The starting design is a helical minibinder of 73 residues. Its first helix lies across the strands and neighboring loops of the target, the UPF0102 protein A2Y07_11940 from Planctomycetota, while its second helix leans on one of those loops.

Target: MLGFVFNRRALLKDPKRLGRWGEIKSERFLRRKGLRTLARNFNCKTGEIDLVMAEPRDGTIVFVEVKTRTSEEYFAAEAAVTAAKRRCVVSAAKYFAIRNKVEGRPRRFDVVAVVLGKKGEPEIRHFEYAVVP

Starting design: QNIKREFKYFKSRFKMILEELIIAAKKGKDPEKFEKVTRALVKEFRKVMREFKKFLEENSPEELLEVFLEELQ

A model of the two together, with the target as the first chain:
Amino acid sequence: MLGFVFNRRALLKDPKRLGRWGEIKSERFLRRKGLRTLARNFNCKTGEIDLVMAEPRDGTIVFVEVKTRTSEEYFAAEAAVTAAKRRCVVSAAKYFAIRNKVEGRPRRFDVVAVVLGKKGEPEIRHFEYAVVP
Amino acid sequence: QNIKREFKYFKSRFKMILEELIIAAKKGKDPEKFEKVTRALVKEFRKVMREFKKFLEENSPEELLEVFLEELQ
């Protein structure tokens, strides 16, 4: 779909649309870095994962948390990672691995931060291993 | 190697905190909100620093040096 019309005002008024926009931009960014998409918006009872990607060079499964915000927002909470959050993402990752029969592959947990710029451009930062040591 | 993965974790955590501090400083819209955000980020920095200190203490200097040199490349 090459003709999608970007509407910054609609994104600012709708957090769910902003979040989806951020996930789309994050996925494209990660694909350009060579990762392959395995799943989007994986949900289970113990948690959710925004993106699940694969590193084809070594088979690592990359679980991605996407953090999307506008250029006008404060950000302090995004720097914090709680033990409860870590448990939730680890649990969801285990469930994904069992369901998809990839338990034997290495795993990592990344964060992708996406900022909606004033002209609608994405500013993307990728933090590898940022959730679980 | 677990040491390499742990080092990348700390590198990412410090980078995230520093970048948020820089952004907060540049946006300086509301002094009270800026002070609150900065205080929270400094608190998180100290927490991660304590964890990093333990990581350094728990690993051999030779292994740490090897990982450090790899990350500079």

On the first helix, Tyr9 rests along the target's tail, from Tyr129 to Pro133, Met16 covers target Val111 and Phe127, and Glu20 forms salt bridges with target Arg69 and Arg125. The second helix meets target Tyr74, Ala76 and Ala80. All structures and effects described here are computed, not measured. Mutations are always in the binder, and each design is built on, and compared with, the best design so far.

The first design combines K15A, I23L, K27Y and V37I. Lys15 touches target Phe127, Ile23 grazes target Arg69 and Arg125, Lys27 hydrogen-bonds to the backbone of target Ser71, and Val37 meets target Tyr74 and Ala76. The set is predicted to strengthen binding and is kept. Ala15 and Ile37 retain the same partners, Leu23 reaches target Val115, and Tyr27 lies against target Ser71 and Lys118 while hydrogen-bonding to Glu123. The wider coverage may explain the gain.

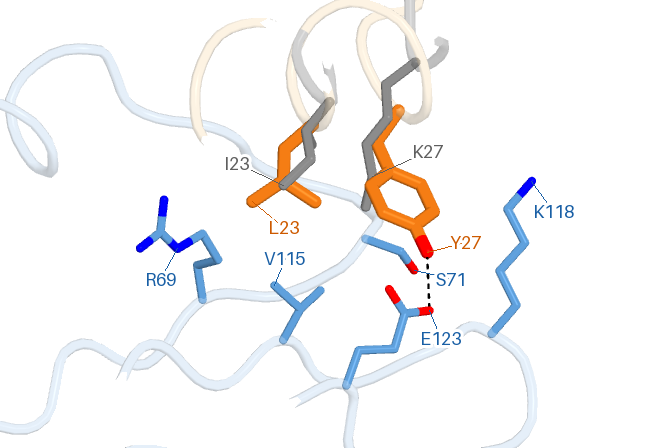
K27Y and I23L near target Ser71, Val115 and Glu123, with old side chains gray, new ones orange and target residues blue. The close-ups each come from a single predicted structure, whose polar contacts are dashed; the text follows the consensus of the predictions, so the two can differ.

Next come E6H, R13E and I37F. Glu6 touches target Pro133, Arg13 sits near the like-charged target Arg86, and Ile37 rests on target Tyr74 and Ala76. Together they are expected to hurt badly. No reliable bound arrangement emerges, so the cause is unclear.

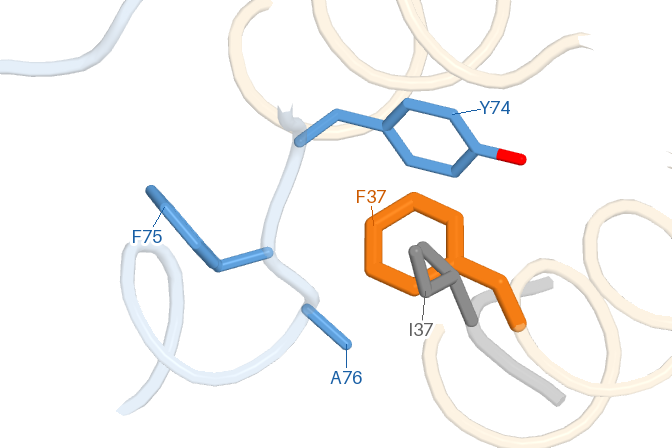
I37F overlaid on the earlier pose, beside target Tyr74, Phe75 and Ala76.

Of T38V, E44A and E66K, only E44A alters a residue with a steady contact, to target Ala80. The prediction is a strongly destabilized complex. Ala44 loses that contact, and binder Arg5 lets go of target Arg107 and Pro133. Either loss might contribute.

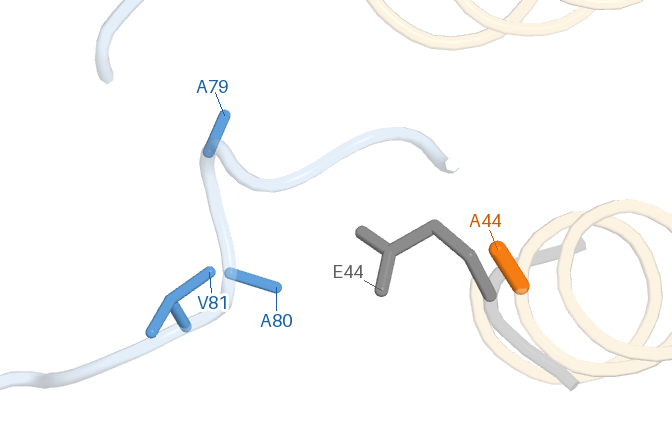
E44A beside target Ala79, Ala80 and Val81.

K8Q, R13N and E19F all fall on the first helix. Lys8 touches target Tyr129, Arg13 remains near target Arg86, and Glu19 pairs with target Arg125 while touching Phe127. This design is predicted to stabilize the complex and is carried forward. Gln8 adds target Glu128, Asn13 hydrogen-bonds to the backbone of target Ala130, and Phe19 spreads over target Ala113, Val115, Arg125 and Phe127. Covering this largely nonpolar patch and easing charge repulsion plausibly outweigh the lost salt bridge.

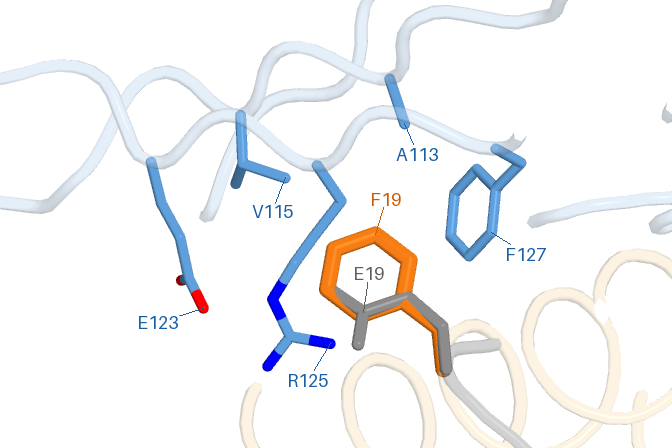
E19F with target Ala113, Val115, Arg125 and Phe127.

Another design makes R5V, S12N and E44Y. Arg5 touches target Tyr129 and Pro133, while the other two hydrogen-bond to the target backbone, Ser12 at Glu128 and Glu44 at Ala79 and Ala80. Predicted binding weakens sharply, with no dependable pose. Larger side chains may not fit where those bonds form.

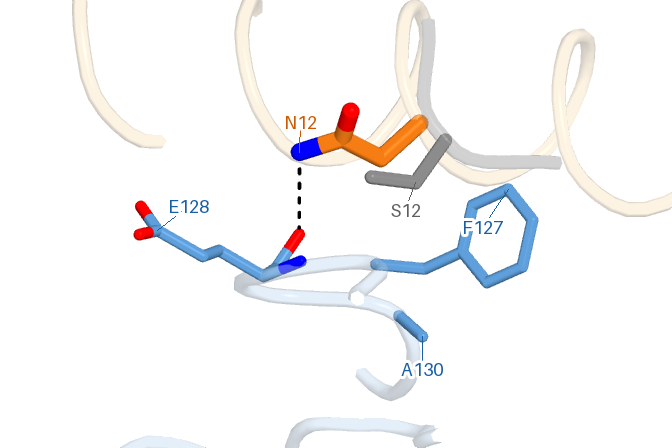
S12N among target Phe127, Glu128 and Ala130.

Y9I, A24M and I37W follow. Tyr9 spans target Ala130 to Pro133, Ala24 brushes target Tyr74, and Ile37 now touches target Phe75. The trio is expected to hurt a great deal. Trp37 gains loop contacts, but Met24 finds no steady partner and Ile9 holds only target Val132. Isoleucine probably cannot replace a broad ring along the tail.

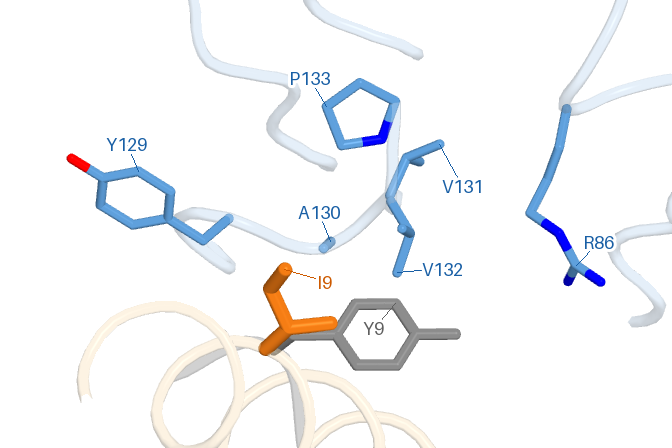
Y9I beside target Arg86 and Tyr129 through Pro133.

M16F, I17V and L41I change three residues near target Ala79, with Met16 also covering target Val111 and Phe127. The complex is predicted to be greatly destabilized, and the binder's placement becomes uncertain. A rigid ring may fit poorly where flexible methionine sits.

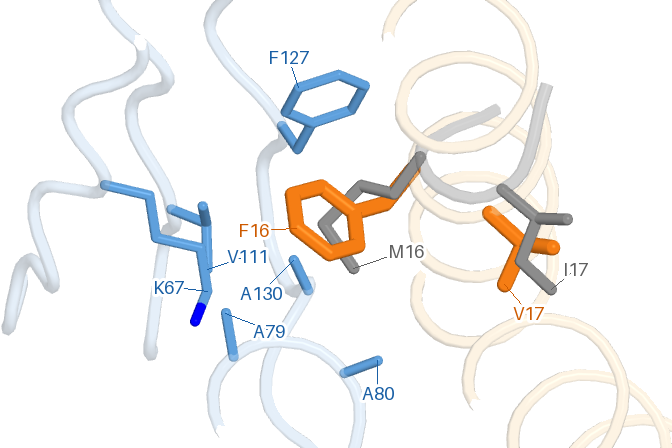
M16F and I17V near target Ala79, Val111 and Phe127.

Y9F, N13L, I17Y and E20M arrive together. Tyr9 lines the target's tail, Asn13 bonds to target Ala130, Ile17 touches target Ala79, and Glu20 pairs with target Arg69. Much weaker binding is predicted. There is no trustworthy pose to inspect, but leucine and methionine cannot make the polar links they replace, a possible cause.

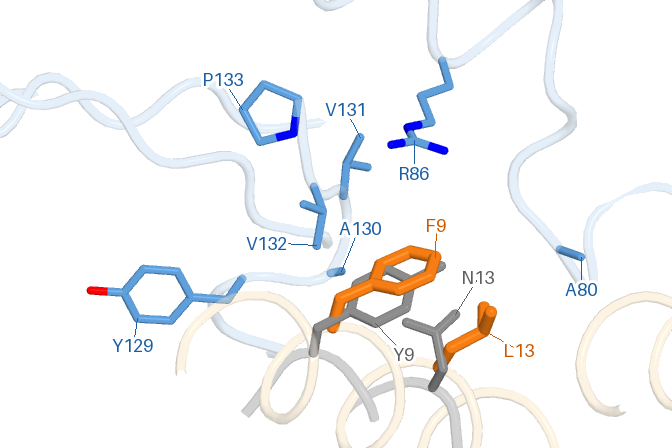
Y9F and N13L near target Arg86, Ala130 and Val132.

In the design with Q8K, E32K and E44A, the outgoing Gln8 touches target Glu128 and Tyr129, Glu32 has no steady partner, and Glu44 bonds to target Ala79 and Ala80. Predicted binding is essentially unchanged, and the mutations are not kept. Lys8 still touches target Tyr129, while Ala44 only skims target Ala79. The Glu44 hydrogen bonds seem dispensable here, unless the other mutations compensate.

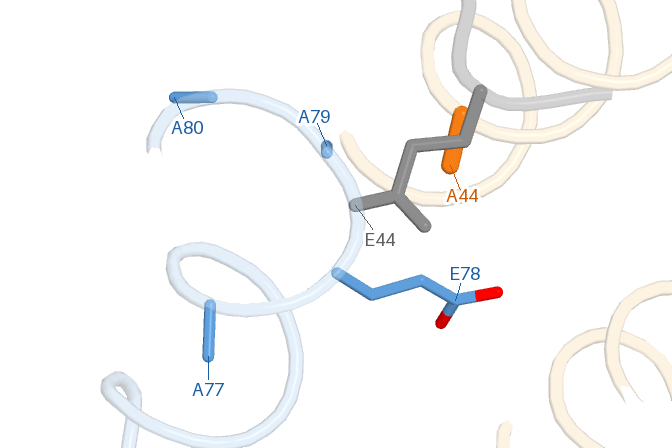
E44A along target Ala77 through Ala80.

Q8K, Y9P, M16F and A24I replace Gln8 and Tyr9 along the target's tail, Met16 over target Val111, and Ala24 near target Tyr74. They are expected to hurt severely, leaving no clear docking position. Proline removes the aromatic ring and may distort the helix, and Phe16 is again a suspect.

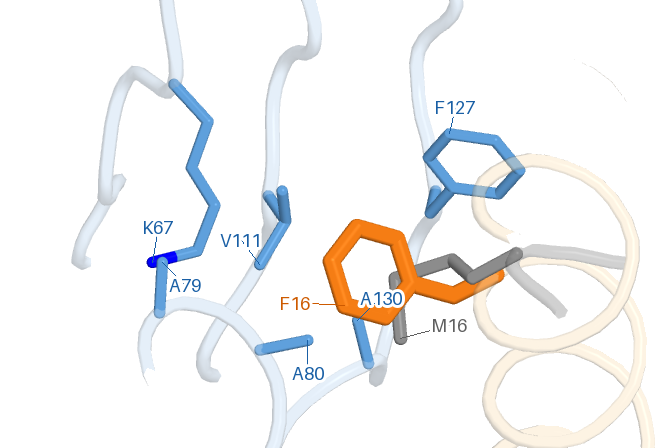
M16F among target Ala79, Val111, Phe127 and Ala130.

Then come E6Q, S12V and N13D. Glu6 touches target Pro133, while Ser12 and Asn13 bond to the target backbone at Glu128 and Ala130. The set is predicted to destabilize the complex heavily. Its geometry is unresolved, but valine lacks serine's hydroxyl and aspartate lacks asparagine's hydrogen-bond donor, so both links may suffer.

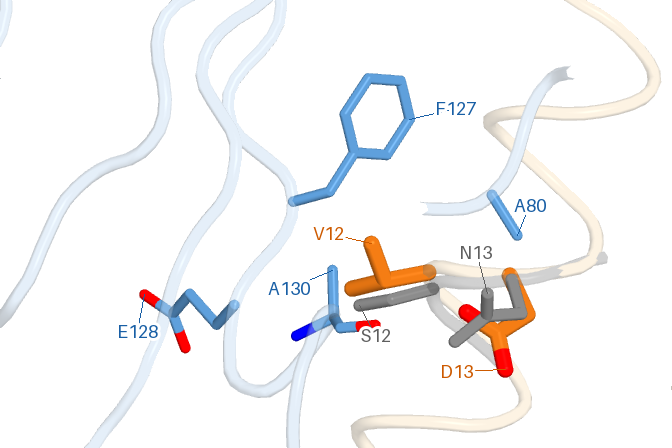
S12V and N13D overlaid on the earlier pose, near target Glu128 and Ala130.

N13R, M16E, L23I and I37V replace residues that contact target Ala130, Val111, Val115 and Phe75, respectively. This combination is predicted to weaken binding. Ile23 keeps target Val115 and Val37 meets target Tyr74, but Arg13 again approaches target Arg86. Glu16 pairs with target Lys67 while losing Val111 and Ala79. The new salt bridge apparently does not repay the repulsion and lost packing.

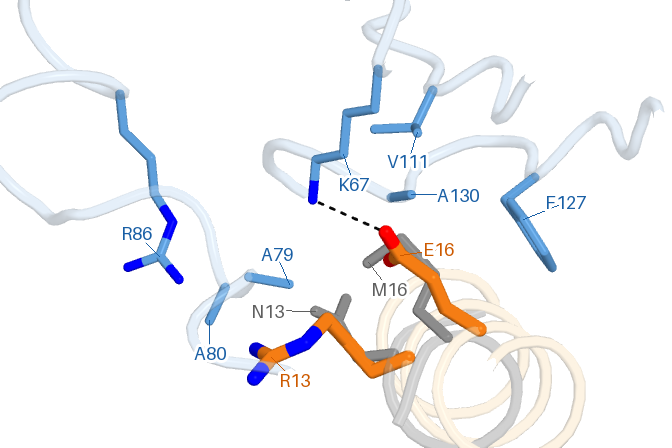
M16E and N13R with target Lys67, Arg86 and Val111.

Y9F and N13L return, now with K33Y and A40G. Tyr9 and Asn13 hold the target's tail, Lys33 has no lasting contact, and Ala40 brushes target Ala77. A large drop in binding is predicted, and the binder finds no settled position. Both designs with Y9F and N13L fare this way, which suggests that the tyrosine hydroxyl, the asparagine hydrogen bond or both matter.

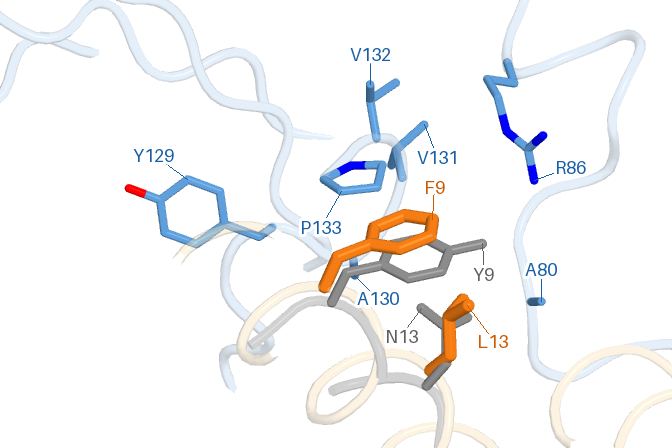
Y9F and N13L overlaid on the earlier pose, near target Arg86, Ala130 and Val132.

E20K, L41H and E44R act around target Ala79, which Glu20 touches, Leu41 grazes and Glu44 hydrogen-bonds to. Glu20 also pairs with target Arg69. The mutations are expected to hurt substantially. Lys20 pairs with target Glu78 instead, His41 has no steady contact, and Arg44 touches target Ala80 without the backbone bonds. The two salt bridges may not be interchangeable.

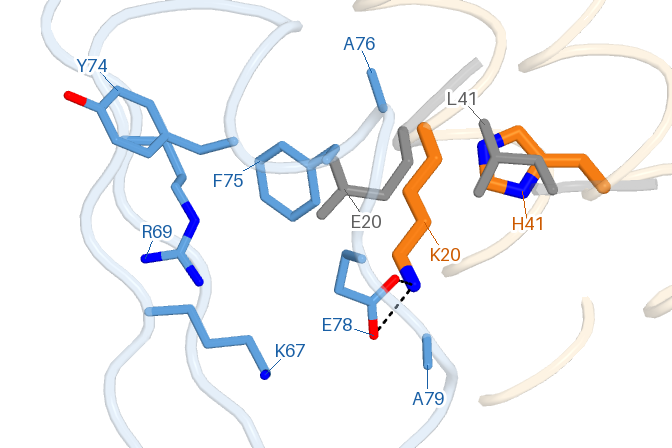
E20K and L41H near target Arg69, Glu78 and Ala79.

The next design carries E20Q, Y27Q, I37M and E44R. Beforehand, Glu20 pairs with target Arg69, Tyr27 rests on target Ser71 and Lys118, Ile37 meets target Phe75, and Glu44 bonds to target Ala79 and Ala80. The complex is predicted to be far less stable. Gln27 hydrogen-bonds to target Ser71, Met37 touches target Tyr74 and Ala76, and Arg44 touches target Ala79, but Gln20 merely skims target Phe75. Losing the salt bridge is again a plausible cause, though E44R also recurs.

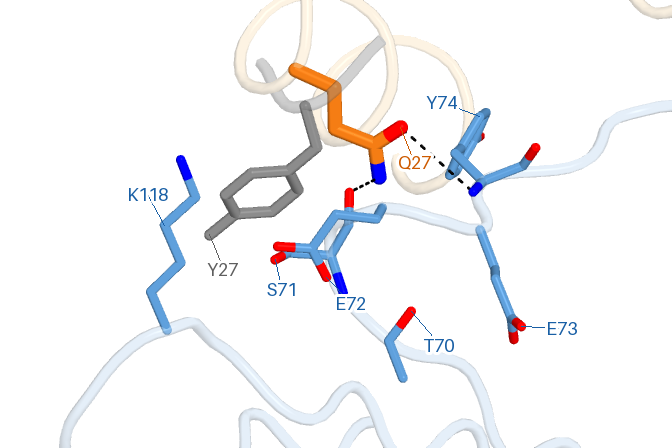
Y27Q beside target Ser71, Tyr74 and Lys118.

Among K4S, R5E and T38V, only R5E replaces a residue with steady partners, target Tyr129 and Pro133. The set is predicted to strengthen binding and is kept. Glu5 retains only target Tyr129, Ser4 and Val38 make no lasting target contact, and binder Lys29 comes near the like-charged target Lys118. These contacts do not explain the gain.

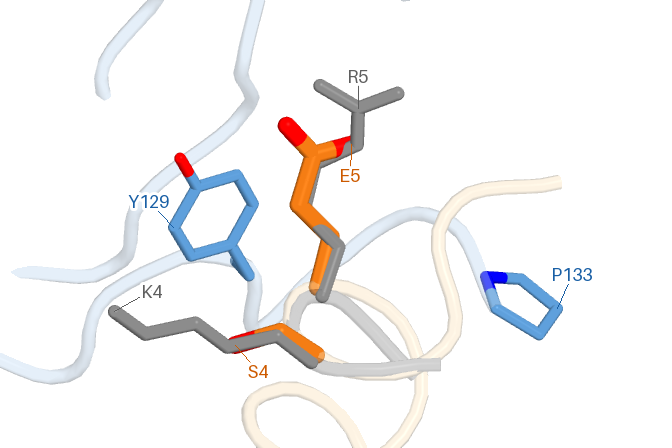
R5E and K4S with target Tyr129 and Pro133.

That design is the best overall, with a confidently modelled interface and much stronger predicted binding than the start. It carries K4S, R5E, K8Q, R13N, K15A, E19F, I23L, K27Y, V37I and T38V.

Final design: QNISEEFQYFKSNFAMILFELILAAKYGKDPEKFEKIVRALVKEFRKVMREFKKFLEENSPEELLEVFLEELQ

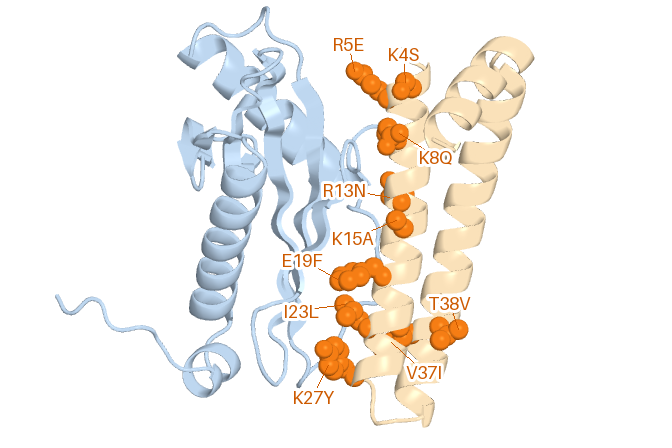
The final complex, with the target pale blue, the binder pale orange and side chains that differ from the start as orange spheres.

Because mutations always come in groups, each position's role is an inference. The predictions favor a first helix that covers the target's strands with nonpolar side chains: flexible Met16 over target Val111 and Phe127, aromatic Phe19 over target Ala113 and Val115, and Leu23 alongside, with Tyr27 reaching target Ser71. Along the target's tail they favor Tyr9 and the small hydrogen-bonding pair Ser12 and Asn13. Position 20 does best as a glutamate facing target Arg69. On the second helix, Ile37 and Glu44 suit the target loop from Tyr74 to Ala80, though the evidence for Glu44 is mixed.

The predictions disfavor designs that put a ring or a charge at position 16, enlarge Ser12, replace Tyr9 or Glu20, or trade Asn13 for leucine or a charged residue.